# Side-chain swaps in a nanobody against CheW

Target, CheW protein from Cyanophyceae (possibly a single domain): MTTQPTSPSVRSQHFLRFALSPSTQTMLATDRITEILNLNPQQIIPLPDVFPEVVGVLNWRGEVLWLVDLSYLLGTEPLFHQLESGSYNALVVQHPQGMIGLVINQISQSFWCNPAEIQLLSATQRTTKLSQCLQGYWSTPEGETIWVLDSDAVVNVLHSRSQVTLKRSTN

Starting nanobody (VHH, 117 residues): QVQLAESGGGLVQPGGSLRLSCSASGGISSIIAVGWYRQAPGKQRELVASIYIGFFSGTNYADSVKGRFTISRDNVEKRVYLEMNNLKPEDTAVYYCNAVKFGSEYWGQGTQVTVSS

A model of the two together, with the target as the first chain:
């Protein structure tokens, strides 16, 4: 990218674009992302008896990084069912309980966007797990809708899931 | 490398209680899960309980101990506990702490639990 902002008052924010599903294009601001990992499914060690959104773990810098399927977390099809082959990315984000990886399909684009161009959703438009985690949407010049994820909302959903003890909650 | 040390075993009457402790040293941030296994004379080693160490809290129990045993963790002290209540003679075994990390498992030397009147 060779664009050159003329002043800090432009208020540009960096975003990553990726698909949550074949029909759902999203973007997420990078302000909470510590690192972007390129993954193959074989790098992930699956764990039994975990929430379905938990893909598994990997060795990240000598530590255990827990990986969550972002598409599944937000109520769309699990990522592995949507991809026959190829590579995935993990967005390493900071959470008060530690680092966690959000597994997505390959990032299709990264770019700078003026947040003022994002059109906000009303409360009546927030009826699904996904829409409850949306800040709004951005319309491309070609008329394509890209849904803007609210990183704080995603972190809050992760927090809520981390507080639930699987296996023992119904006994 | 991870080194494991068990404590808390002993002789107890039926209906009594014991608390086993497993401490881990070394590469603790690389531990995925800790479990307690037991082996009675003439029997195969069996999983008693396990707990994930990381971001998500998840436990698993053998059917024979559900409701009587509780596994827990203390991330500050880097310990995993097994609270054993309402002990029965069939709980008599050597109890082993097990830690799972990438590509490897680590075992303690075991602690004897004997339930006898």

The site on CheW was largely hydrophobic, combining strand residues such as V57, V64, W66 and I100 with loop residues such as L47 and F51. The starting binder met it with all three CDRs. Numbering is sequential along each chain and follows no antibody scheme.

None of these binders was made or tested; all structures and binding effects are predictions. Each round was compared with the parent sequence, the best design up to that point.

## Round 1: F102W

Binder F102, in CDR3, lay against target I45, V57, L58, N59 and V64. With tryptophan there, predicted binding was much weaker. No reliable pose emerged, perhaps because the larger ring did not fit this mostly aliphatic patch.

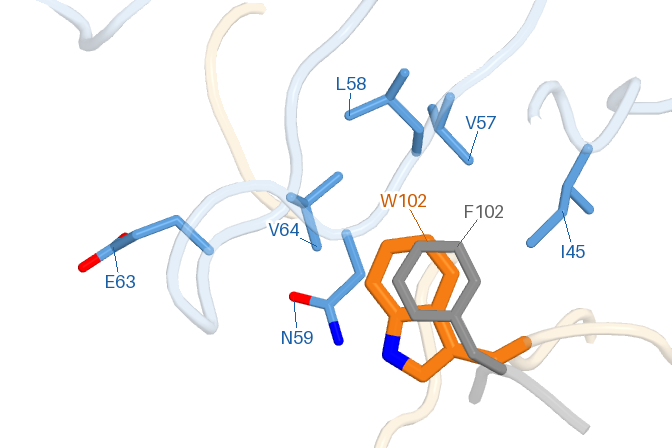
F102W near target I45, V57 and V64, with the old side chain gray, the new one orange and target residues blue. Each close-up shows one of several predicted models, with close polar atoms joined by dashes; the description keeps to bonds found in a majority of the models.

## Round 2: S30W

The binder's S30, in CDR1, only grazed target G62 and V64. The calculation strongly disfavored the swap and could not place the binder with confidence. There may have been too little room for an indole.

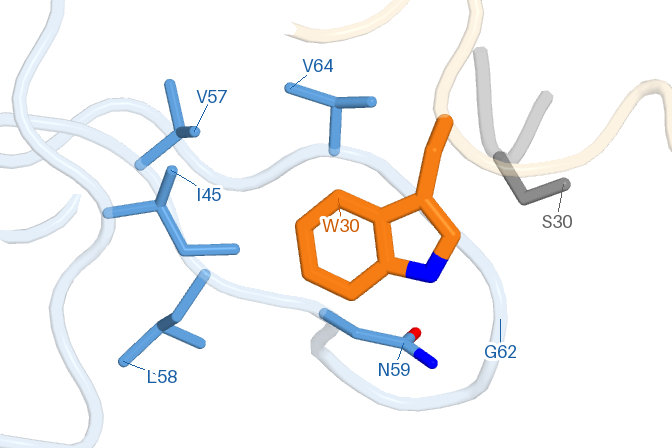
S30W with target N59, G62 and V64.

## Round 3: I32V

Binder I32, also in CDR1, lightly touched target L47, V57 and V64. Computed binding fell sharply, leaving no dependable pose. Such light contacts hardly explain so large a cost for one carbon.

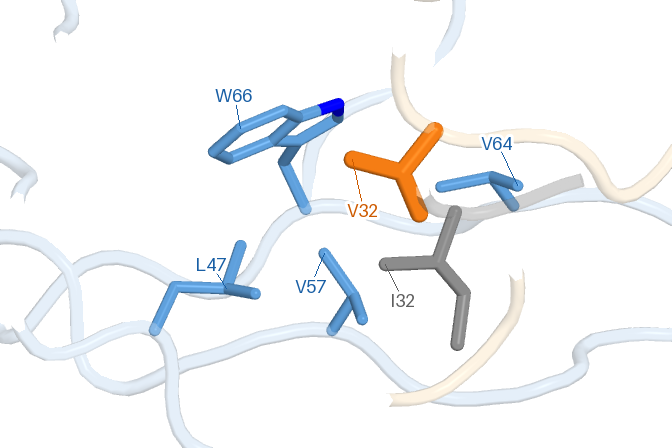
I32V with target L47, V57, V64 and W66.

## Round 4: S29T+I31G+F55L

Binder S29 rested on target E63 and shared a backbone hydrogen bond with V64, which binder I31 brushed. The binder's F55, in CDR2, packed against target W66, H95, Q97, I100 and S162. The variant ranked far worse, and its placement was uncertain. Losing the aromatic ring is a plausible cause, but the three swaps were not separated.

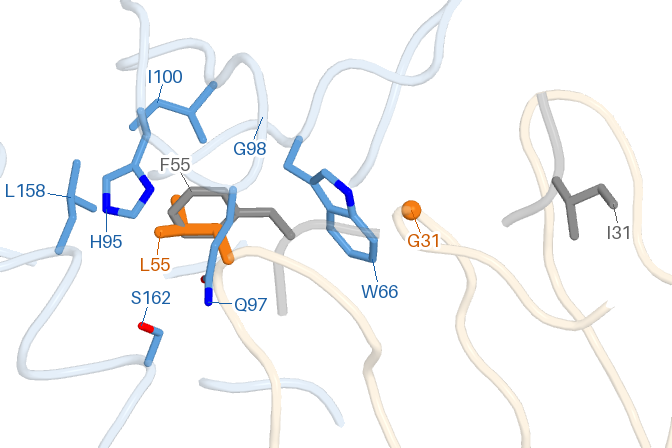
F55L and I31G with target W66, H95, Q97 and I100.

## Round 5: Y52D

In CDR2, binder Y52 covered target L47, V50 and W66 and hydrogen-bonded to the backbone of P48. The aspartate variant was predicted to bind much worse and had no credible pose. A short, charged side chain probably suited this nonpolar surface poorly.

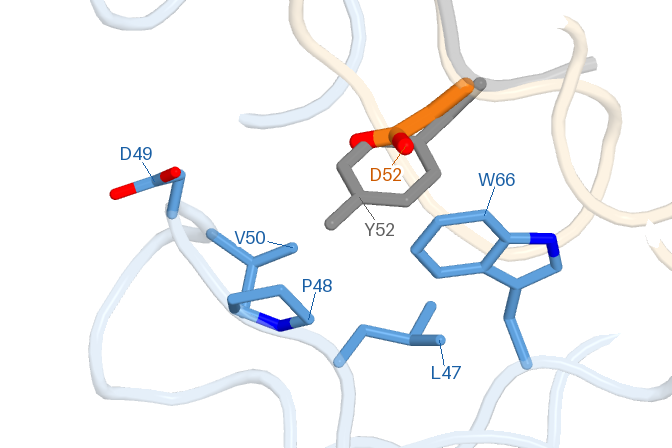
Y52D laid onto the parent's pose, with target L47, P48, V50 and W66.

## Round 6: S57G

Binder S57, in CDR2, skimmed target V164, T165 and L166. Computed binding was essentially unchanged, and the parent sequence was kept. Glycine made no lasting contact, and binder F55 and F56 shed some packing. The serine apparently contributed little.

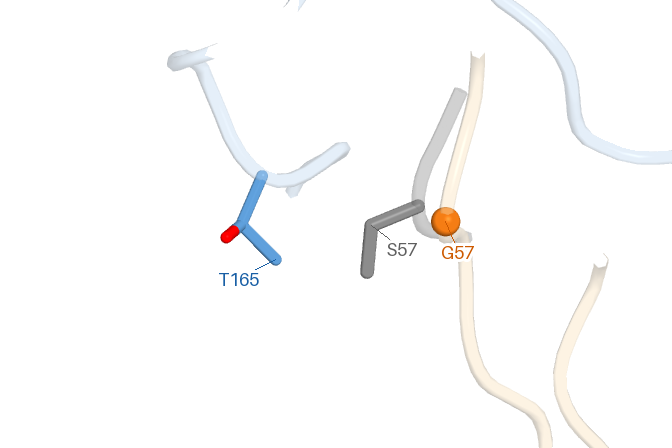
S57G beside target T165.

## Round 7: F102I

This swap returned to binder F102 and its patch around target I45, V57 and V64. Predicted binding was far weaker, with no trustworthy pose. Since both a larger aromatic and a smaller aliphatic residue fared badly, the patch seemed to require the size and shape of a phenyl ring.

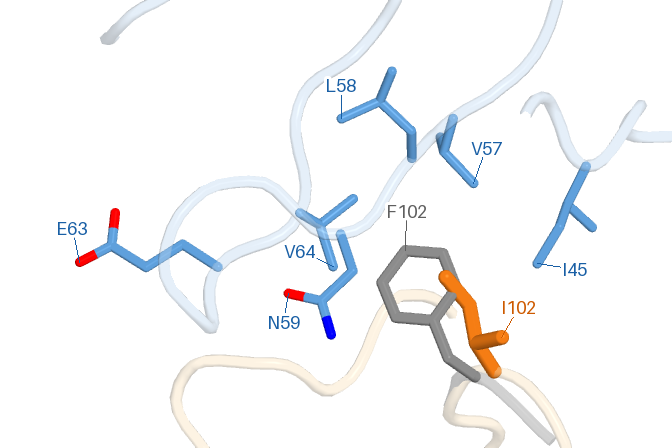
F102I laid onto the parent's pose, with target I45, V57, L58 and V64.

## Round 8: S30Y+I32G+S57K

All three binder residues made only light contact: S30 and I32 around target V64, and S57 along target V164 to L166. The combination was heavily disfavored by the calculation, and no pose was convincing. Added bulk at 30 and a shortened side chain at 32 echoed rounds 2 and 3, so either could have been responsible.

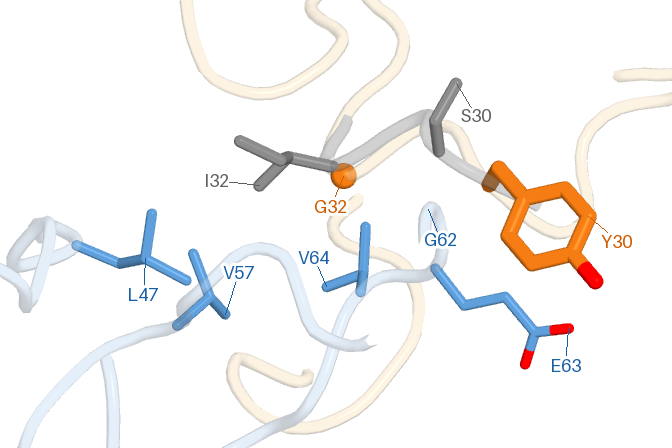
S30Y and I32G laid onto the parent's pose, with target L47, V57, G62 and V64.

## Round 9: G58P

Binder G58, in CDR2, had no consistent contact with the target. Computed binding went up, and G58P entered the parent sequence. Proline packed against target V50 and L166, although binder S29 lost its hydrogen bond to target V64. The ring likely helped by adding nonpolar contact, and may also have stiffened the loop.

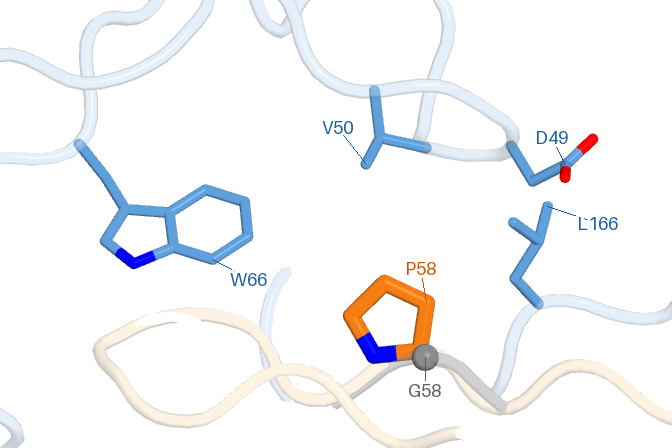
G58P with target D49, V50, W66 and L166.

## Round 10: F56S

Binder F56, in CDR2, was surrounded by target F51, V54, W66, V68, I100, R161 and S162. The serine variant ranked much worse. Of those partners, serine kept only F51. Binder F55 shifted from target H95 and Q97 toward V54 and V68, and binder I53 gained a backbone hydrogen bond to target W66. Neither change seemed to make up for removing a ring from a hydrophobic pocket.

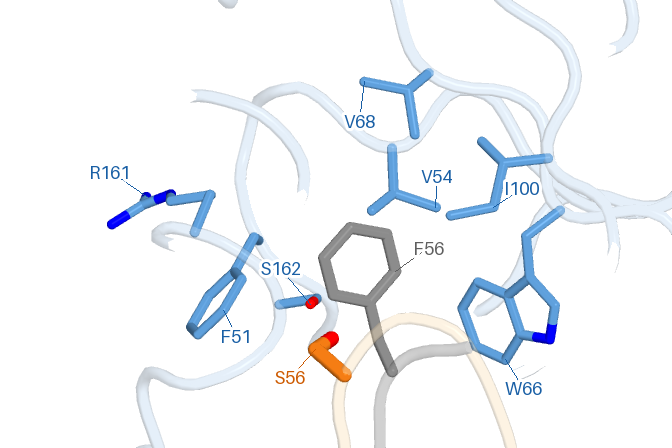
F56S with target F51, V54, W66, V68 and I100.

## Round 11: Y52F

This swap removed only the hydroxyl of binder Y52, which touched target L47, V50 and W66 and bonded to the P48 backbone. Computed binding dropped steeply. Phenylalanine retained L47 and W66 but lost V50 and the hydrogen bond. Binder F55 also left target W66, while binder I53 formed a backbone hydrogen bond to it. The hydroxyl may have helped seat CDR2 in this parent.

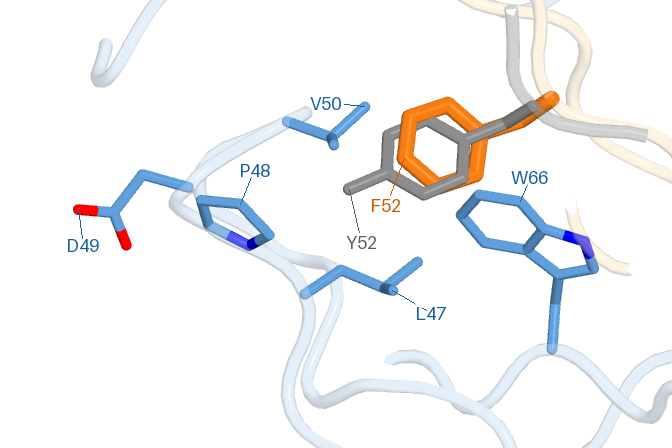
Y52F with target L47, P48, V50 and W66.

## Round 12: I31L+I53G+S57K

Binder I31 grazed target V64, binder I53 grazed target W66, and binder S57 by now had no persistent contact. The variant was predicted to bind better, and all three swaps were carried forward.

Binder L31 still brushed target V64, G53 made a backbone hydrogen bond to target W66, and K57 lightly touched target Q97 and S162. The binder's F55 left target W66 but reached helix residues V155 and H159, and its F56 reached target L158. Binder Y52 lost target V50 and the P48 hydrogen bond, so that bond was not essential.

Closer packing against the helix may explain the gain, though no single swap can be credited. The W66 hydrogen bond was evidently insufficient alone, having also appeared in rounds 10 and 11.

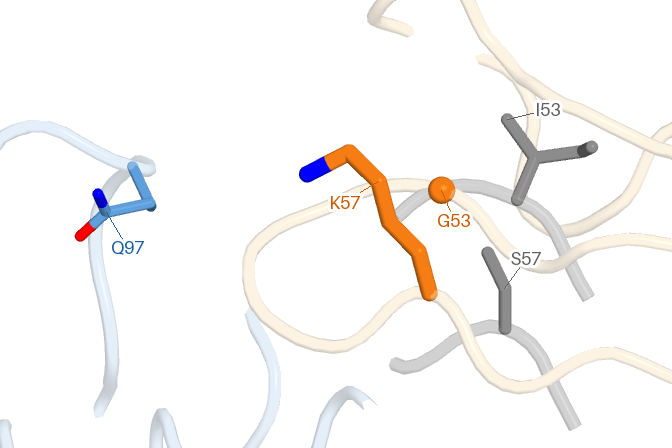
I53G and S57K with target Q97.

## Round 13: F55G

Binder F55 now sat among target H95, M99, I100, V155, L158 and H159. Without its side chain, predicted binding was much weaker and the pose became unreliable. The ring probably anchored CDR2 between strand and helix.

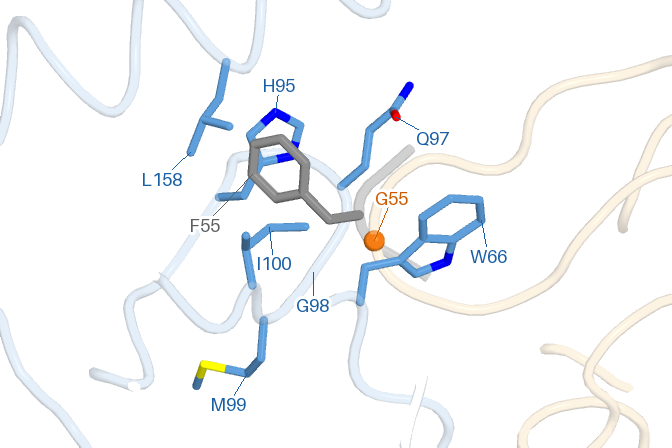
F55G with target H95, M99, I100 and L158.

## Round 14: S29T+P58N+T59I

Binder S29 lightly touched target E63 and V64, and binder P58 packed against target F51, W66 and L166. Binder T59 hydrogen-bonded to target T165 and paired backbones with L166. The variant ranked worse and was dropped.

Binder T29 grazed only target V64, and N58 just skimmed target D49, F51 and L166. Binder I59 kept the backbone pairing but lost the T165 bond. Looser packing at 58 or the missing hydroxyl at 59 may have outweighed gains elsewhere, including the restored bond from binder Y52 to target P48.

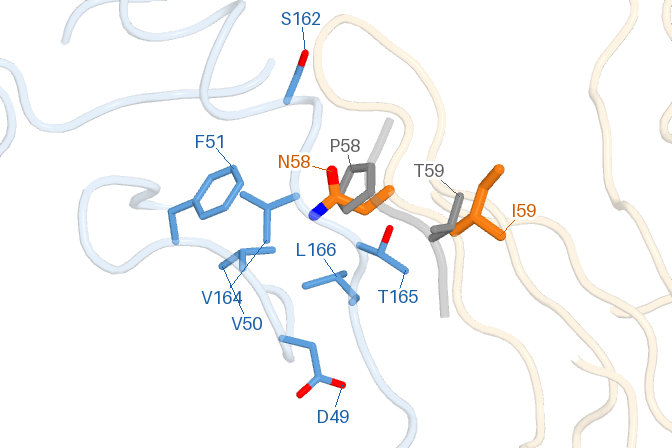
P58N and T59I with target D49, F51, T165 and L166.

## Round 15: K101G

Binder K101, next to F102 in CDR3, made no sustained contact with the target. The calculation favored the swap, and it joined the parent sequence. Glycine made no sustained contact either, so the contacts do not explain the gain. An effect on loop shape or charge is possible.

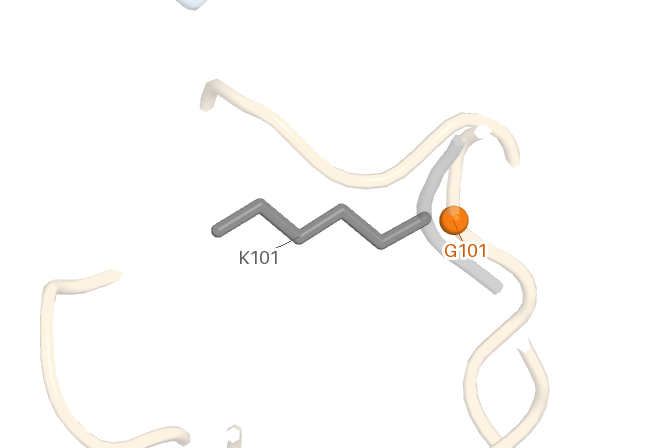
K101G, with no target residue close enough to be drawn.

## Round 16: L31F+G54Y+F55Y

Binder L31 brushed target V64, and binder G54 brushed target V64 and W66. The binder's F55 lay against target G98, I100, V155, L158 and H159. Computed binding went down sharply, with no believable pose. Each swap added bulk, so crowding was a likely cause, but the position responsible remained unknown.

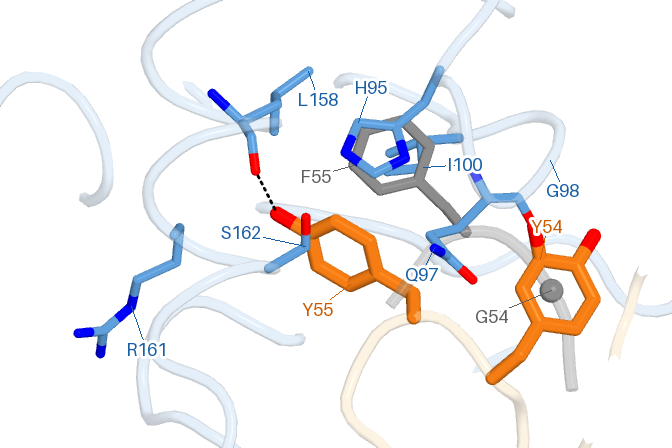
F55Y and G54Y with target H95, G98, I100 and L158.

## Round 17: G103N

Binder G103, in CDR3, had no regular contact with the target. Predicted binding stayed about the same, and the parent sequence was retained. Asparagine also found no partner, suggesting that this position lay outside the interface.

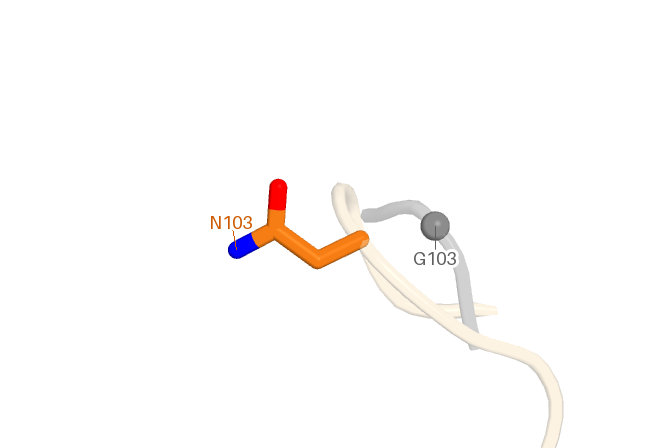
G103N, with no target residue near enough to be drawn.

## The final design

The best design carried I31L+I53G+S57K+G58P+K101G: QVQLAESGGGLVQPGGSLRLSCSASGGISSLIAVGWYRQAPGKQRELVASIYGGFFKPTNYADSVKGRFTISRDNVEKRVYLEMNNLKPEDTAVYYCNAVGFGSEYWGQGTQVTVSS

It ranked far better than the start, and its interface was predicted with confidence.

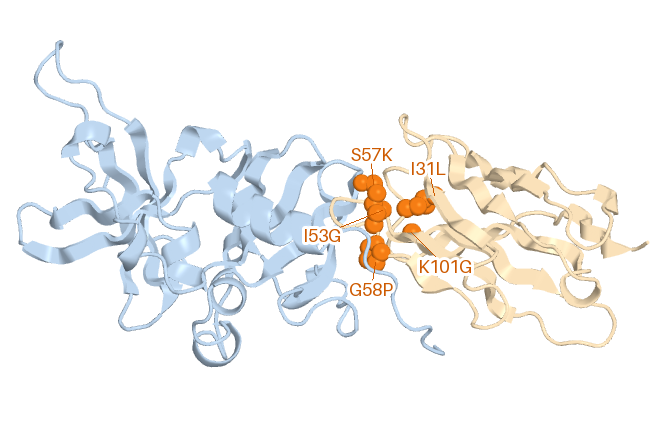
The final complex, with the target pale blue, the binder pale orange and side chains that differ from the start as orange spheres.

## What this target wants from a binder

The predictions favored four aromatic anchors on the binder. Phenylalanine at 102 covered the target's I45, V57 and V64 patch. Phenylalanines at 55 and 56 filled hydrophobic space around target I100 and L158, and tyrosine at 52 lay on target L47, W66 and L166.

Around these, the calculation favored binder I32 against target V57 and P58 against target W66 and L166. Binder G53 and T59 supplied backbone hydrogen bonds to those same two residues, while framework N60 and Y61 rested on target L166 and T165. Glycine at binder 101 was also favored, for unclear reasons.

The predictions argued against replacing any anchor, even with a similar residue, and against shortening binder I32 or placing a large ring at binder 30. The gains came from residues near the anchors, with the four rings left intact.